Mutations in a minibinder against tRNA 5-hydroxyuridine methyltransferase

The target was tRNA 5-hydroxyuridine methyltransferase from an Oscillospiraceae bacterium.

Target sequence: MDNQITYPYIEEFLNALQVPEDGFLRALEENCRQEDIPAAVRPTARLLYLLAAAKAPKQILEIGTAAGYSALVLYLGSNKQANIITIEKDEERFLMARQNLRSFGALDKVKPICGDAEEVLDTLEGPFDLVFIDAAKGASMRYFEKILDKVKPGSMVVTDNVLYGGRTAAPGEPAHKHRTGVRAMREYLDYLCHEPKFYTAVLPVGDGVAITLIKE

Starting binder, 71 residues: MRFRAALRAYEEASRIPDEDEKIALFARRMREAGVLDPALGGMTREEKRRFFEQQEAIFAIYRRLEAEARR

Predicted starting complex, target first:
Amino acid sequence: MDNQITYPYIEEFLNALQVPEDGFLRALEENCRQEDIPAAVRPTARLLYLLAAAKAPKQILEIGTAAGYSALVLYLGSNKQANIITIEKDEERFLMARQNLRSFGALDKVKPICGDAEEVLDTLEGPFDLVFIDAAKGASMRYFEKILDKVKPGSMVVTDNVLYGGRTAAPGEPAHKHRTGVRAMREYLDYLCHEPKFYTAVLPVGDGVAITLIKE
Amino acid sequence: MRFRAALRAYEEASRIPDEDEKIALFARRMREAGVLDPALGGMTREEKRRFFEQQEAIFAIYRRLEAEARR
Repeated sequence: MDNQITYPYIEEFLNALQVPEDGFLRALEENCRQEDIPAAVRPTARLLYLLAAAKAPKQILEIGTAAGYSALVLYLGSNKQANIITIEKDEERFLMARQNLRSFGALDKVKPICGDAEEVLDTLEGPFDLVFIDAAKGASMRYFEKILDKVKPGSMVVTDNVLYGGRTAAPGEPAHKHRTGVRAMREYLDYLCHEPKFYTAVLPVGDGVAITLIKE
Repeated sequence: MRFRAALRAYEEASRIPDEDEKIALFARRMREAGVLDPALGGMTREEKRRFFEQQEAIFAIYRRLEAEARR
């Protein structure tokens, strides 16, 4: 089953409409596509920018730096005021991202950390006003649980790629090779949507985005 | 300021036809301008080459997009 979330003509229209305004972000986005490096799709990047602008967070946490694209989106959305911690496990990606952040002039506010996110999270205190999780599908619940004592009422947690090409929502049992990831994501979304401490919207933006407000 | 220095390093290096010389000049100019990550000293030759190829590609894309916007 291929991507079943958005008709191609709608996706193309939205992508053409929401081109990054910053020239370096445009170049970084295109390089990521050419190199097959994960980067937030344009509607998701615009959503992240708007959330940072509206929330005006002082402290942002990102799990999954990749090339630094979404960290820069959040940095710009916060009017360059937020302190951002971003975690990347892959050392090569981490070094490339840090150079991109240095070239952009963002390292005084955006602090990339290379390491396993669960281990790095044990060293962080918070509280974080905004958290962005863009990680492996089997790990989202564990990361969310680890950040719960590092957020506060009013904090927002954004999880990217929650629809897994549509597989998360597909009826019936998933194909064997996808079963673990689909079940983990279904459990995670069920938790986010039904736990009284949270208020969650799940949106078919990009590969699916969950936006969770921490109420209590 | 840092972005402009990195862009100038790219532009100067892009005039060099030999890829090894181009990458070496790019790295040197970025280092002189203080915009090169100091951790590169620990990279293997292959890691350095791939690192600089990506940086060069980003700036080449940036210049192409900038030129298109002026039309």

All structures and outcomes below were computed, and although plausible, none has been verified by measurement.

Variant F3→I/M30→P/L65→F was predicted to be a much poorer binder than the start. I3 kept its contact with target F24 and F65 reached more target residues, but binder R64 lost its salt bridge to target E30. Proline may also have disrupted the binder's second helix.

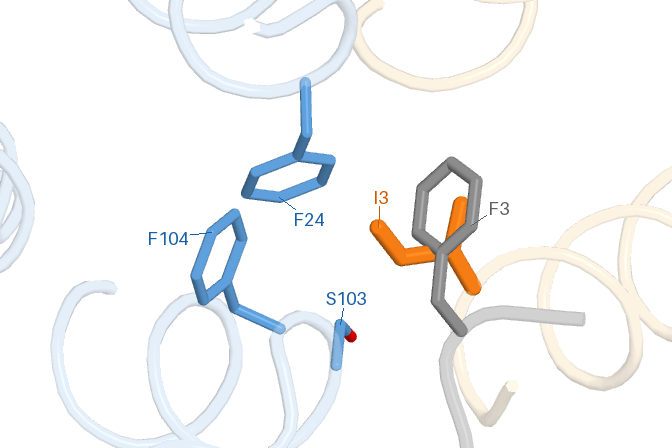
F3→I beside target F24, S103 and F104, with the old side chain gray, the new one orange and target residues blue. Only one of the repeated predictions is pictured each time, with dashes for its possible hydrogen bonds; the discussion ignores those that don't recur across predictions.

The modelled outcome of V35→F/R50→K/R64→V for target engagement was a large loss. Loop residue F35 added packing against target R102 and S103, but the salt bridges from binder positions 50 and 64 to target E92 and E30 disappeared, which probably outweighed it.

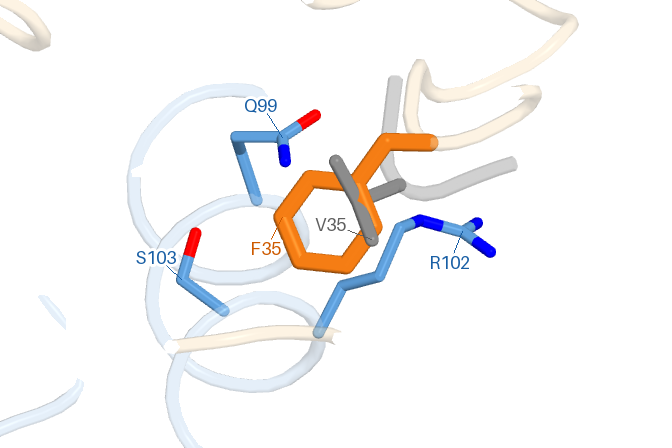
V35→F with target Q99, R102 and S103.

As a result of R2→T/Q55→N/I58→L, predicted affinity fell sharply. The shorter N55 hydrogen-bonded to target S103 instead of N100, and the binder shifted. Despite wider packing by L58, binder F3 and V35 lost backbone hydrogen bonds, and D37 lost its salt bridge to target R98.

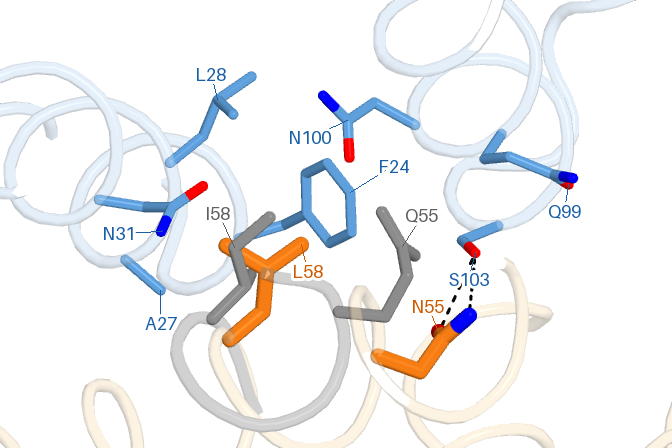
I58→L and Q55→N with target F24, N31, Q99 and N100.

In this binder, D37→G/F51→M/Q55→K greatly reduced predicted binding, leaving no reliable model of the complex. The mutations removed the carboxylate paired with target R98, the ring lying against target M96 and Q99, and the amide bonded to target N100.

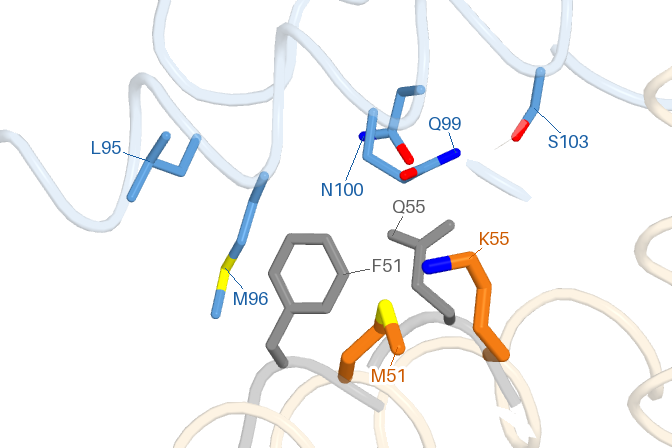
Q55→K and F51→M overlaid on the earlier pose, with target M96, Q99 and N100.

Variant P38→M/Q54→L/F59→T behaved in the model as a severely compromised binder with an uncertain position. Leucine could not reproduce the hydrogen bond from Q54 to target N31. P38 and F59 had only grazed the target but may have supported the binder's fold.

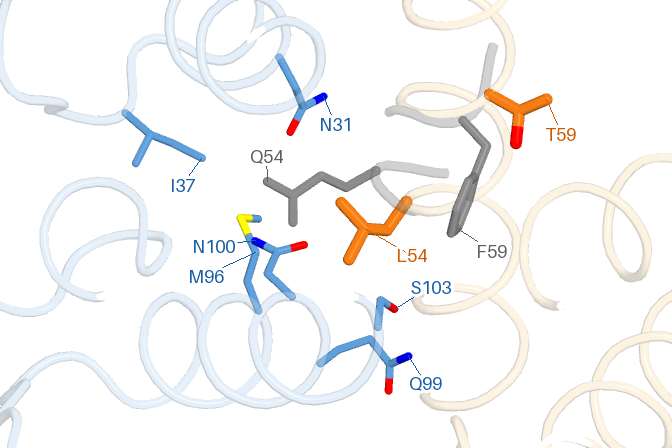
Q54→L and F59→T with target N31, M96 and S103.

The outcome of F3→M/D37→A/Y62→T was a steep drop in predicted engagement, and the binder could not be placed reliably. Both F3 and Y62 had rested against target F24, so that patch lost aromatic partners while target R98 lost its acidic one.

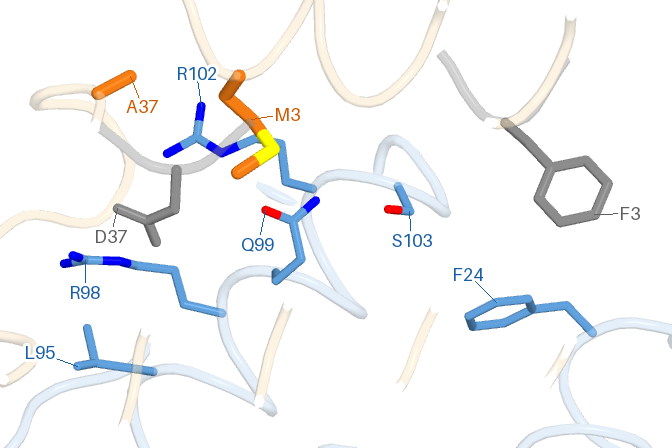
F3→M and D37→A overlaid on the earlier pose, with target F24, R98 and Q99.

With R2→H/L36→Y/Q55→E, computed affinity decreased greatly and no dependable complex emerged. Histidine removed a positive charge near target R102, but glutamate lacked the hydrogen-bond donor that Q55 may have offered target N100. The bulkier Y36 might also have crowded the binder's loop.

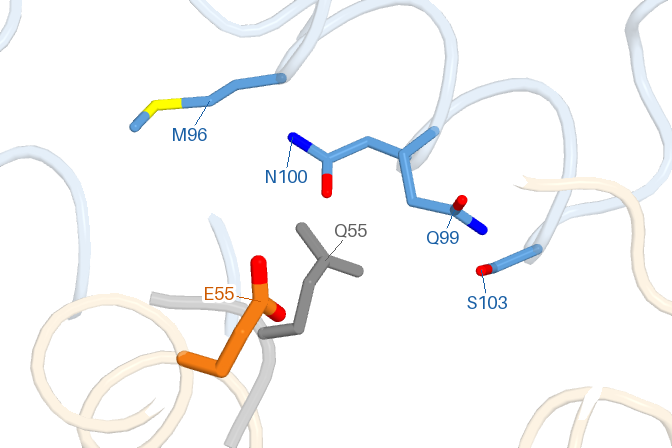
Q55→E overlaid on the earlier pose, with target Q99 and N100.

Introducing I23→Q/A39→L/E53→R boosted predicted binding, and this design became the running best. Where A39 had scarcely reached the target, leucine packed against target R98, as binder D37 now did too. Covering the nonpolar stem of that arginine was a plausible benefit, although Q23 and R53, without stable target contacts, could have contributed indirectly.

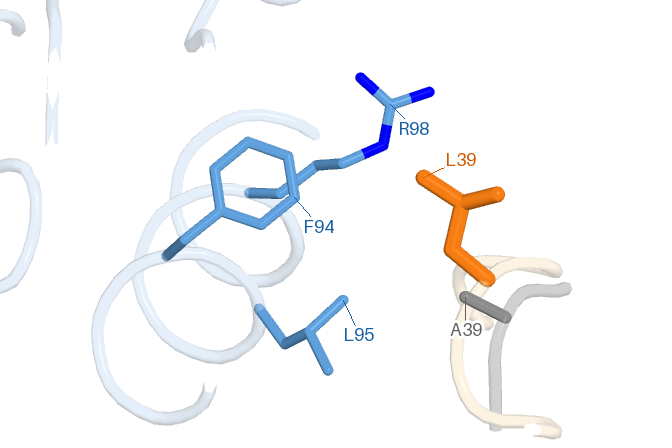
A39→L with target F94, L95 and R98.

Variant L39→A/Q54→M/Q55→M was modelled as a far weaker binder than the running best. The packing against target R98 was undone. The methionines still touched target M96 and Q99 but lost the glutamines' hydrogen bonds to target N31 and N100, suggesting that a similar length could not replace a polar tip.

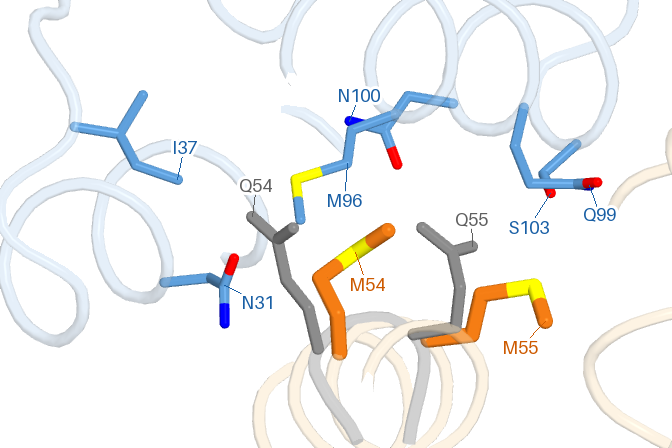
Q54→M and Q55→M with target N31, M96, Q99 and N100.

The predicted outcome of F3→Y/E47→Q/A57→G was an improvement, and the mutations were carried forward. Y3 retained the contact with target F24 and the backbone bond to S103, and added packing against target S103 and F104. Binder R2 no longer sat close to the like-charged target R102. Q47 and G57 made only marginal contact, though removing an acid near target E92 may have helped.

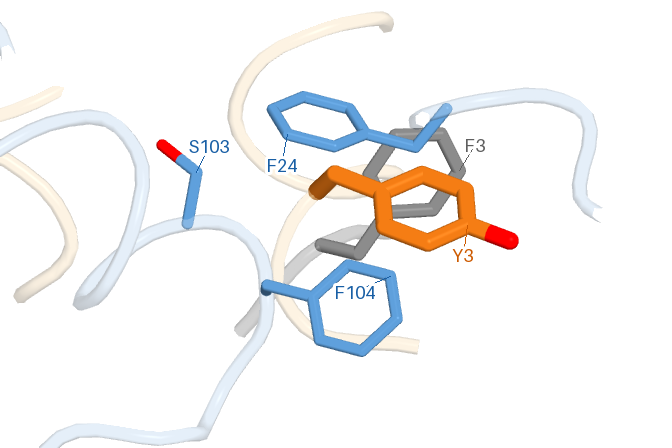
F3→Y with target F24, S103 and F104.

As a result of L40→V alone, predicted affinity increased, giving a new running best. Valine gave up a faint contact with target L95, which binder L39 now packed against. Binder D37 gained a salt bridge to target R102, while binder G34 lost a backbone bond to it. The smaller side chain apparently let its neighbors settle more favorably.

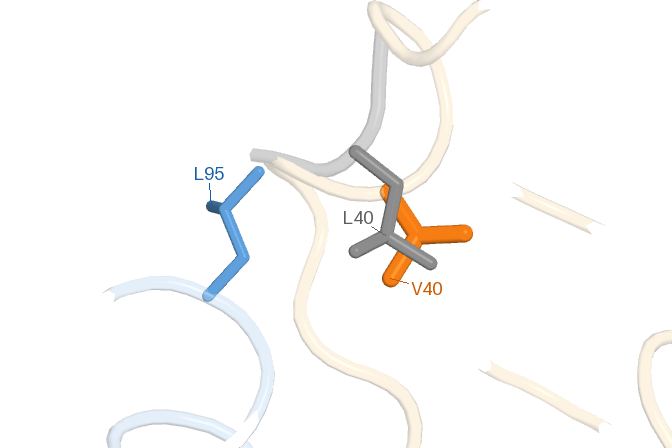
L40→V with target L95.

In this binder, Y3→F/V35→L/I61→H reduced predicted binding. H61 gained a hydrogen bond to target Q34, and L35 kept the backbone bond to target Q99. However, F3 held only target F24, and binder D37 and L39 lost packing against the target arginines, which may have cost more than histidine added.

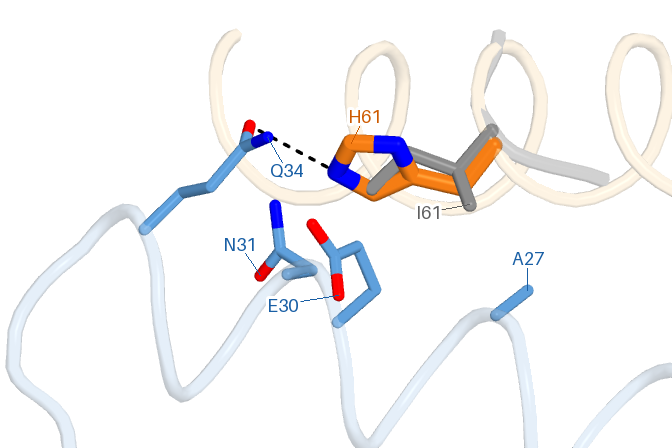
I61→H with target A27, E30, N31 and Q34.

Variant R2→V/Y3→E/F51→K was predicted to bind far more weakly and had no well-defined placement. R2 had packed against target S103 and G105. Charged side chains replaced the rings facing target F24, F104 and M96, probably a poor match for these nonpolar surfaces.

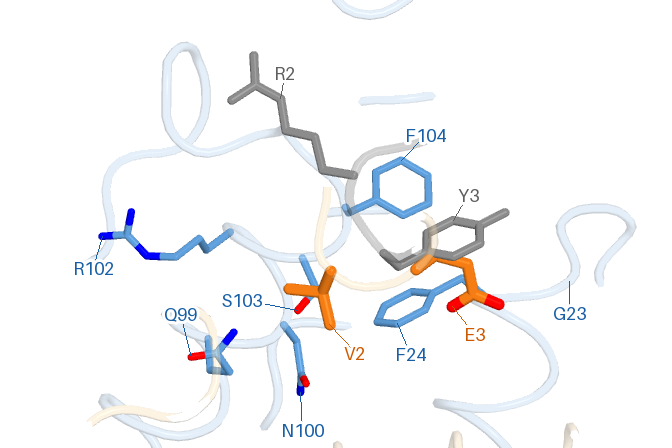
Y3→E and R2→V overlaid on the earlier pose, with target F24, S103 and F104.

The outcome of A5→L/L7→Y/K22→R was a gain in modelled engagement, and this design became the running best. None of these positions made stable target contact before or after, so the effect was presumably indirect. Nearby, binder R2 gained a hydrogen bond to the backbone of target R102, and Y3 gained one to target D22, while binder Q47 and Y62 lost some packing.

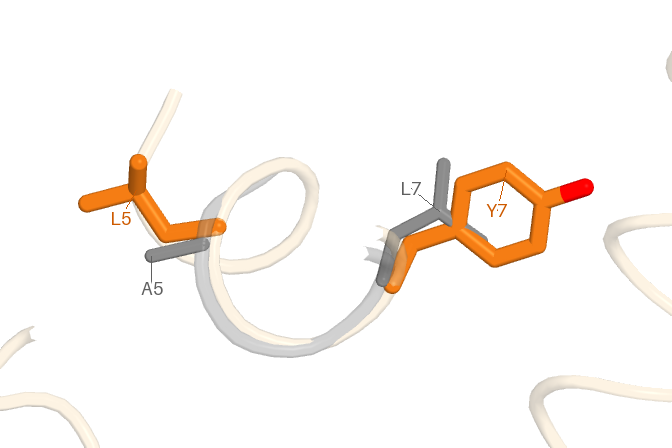
A5→L and L7→Y, with no target residue close enough to be drawn.

Following D37→Y/F51→T/I61→R, predicted affinity dropped steeply and the binder's position became unreliable. Tyrosine could not form the salt bridges from D37 to target R98 and R102. Threonine offered target M96 less surface, and arginine put a long, charged chain where I61 had fitted against target A27, E30 and N31.

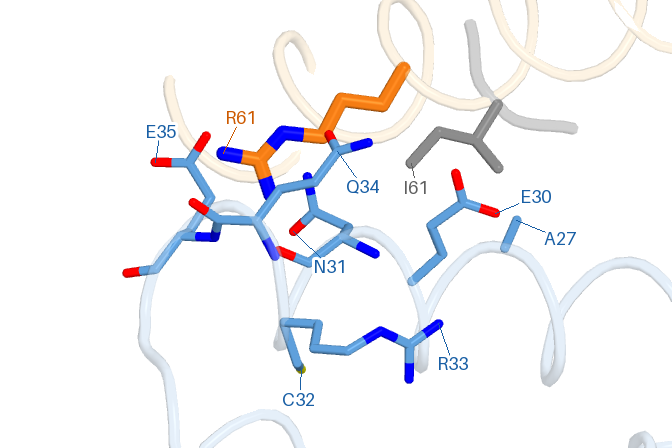
I61→R overlaid on the earlier pose, with target A27, E30 and N31.

In this binder, P38→G/L39→Y/I61→H lowered predicted binding. Y39 extended its packing to target F94, but H61 lost target N31 and this time formed no bond to Q34. Binder R64 also lost its salt bridge to target E30, and glycine may have loosened the binder's third helix.

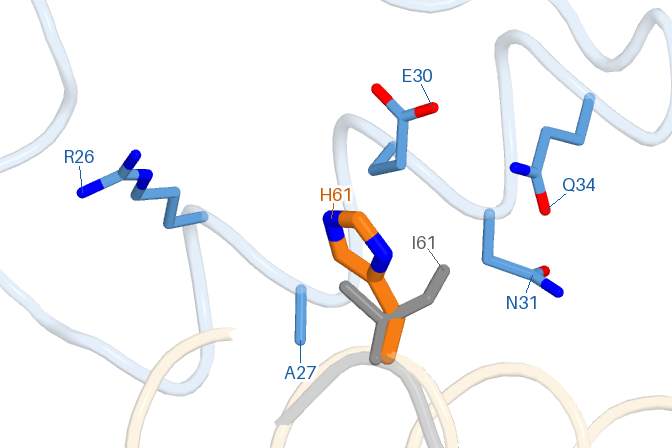
I61→H with target A27, E30, N31 and Q34.

The best design overall carried F3→Y/A5→L/L7→Y/K22→R/I23→Q/A39→L/L40→V/E47→Q/E53→R/A57→G. It was predicted to bind far better than the start, with a confidently modelled interface.

Final binder: MRYRLAYRAYEEASRIPDEDERQALFARRMREAGVLDPLVGGMTREQKRRFFRQQEGIFAIYRRLEAEARR

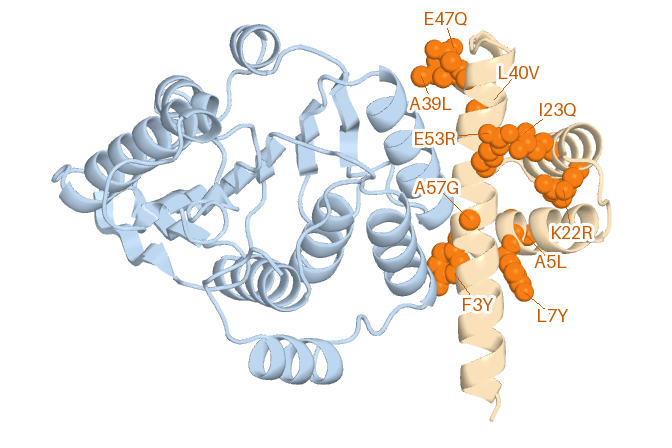
The final complex, with the target pale blue, the binder pale orange and side chains that differ from the start as orange spheres.

The predictions favored nonpolar cover for the target's hydrophobic patches: binder Y3, I58, F59 and Y62 around target F24, binder F51 against target M96, binder L39 against target L95 and R98, and binder I61 against target A27. Tyrosine at position 3 also offered a hydroxyl to target D22, and valine was preferred to leucine at position 40. Among polar contacts, they favored glutamines at 54 and 55 for target N31 and N100, aspartate at 37 for target R98 and R102, and arginines at 50 and 64 for target E92 and E30. The best design also kept backbone hydrogen bonds from positions 35 and 37 to target Q99, and from position 3 to target S103.

The predictions disfavored designs that removed these salt bridges, replaced the glutamines, exchanged interface rings for small or charged side chains, or put histidine or arginine at 61. Extra packing did not rescue designs that lost polar contacts. Only L40→V was tested alone, so the other preferences remained inferences from combined mutations.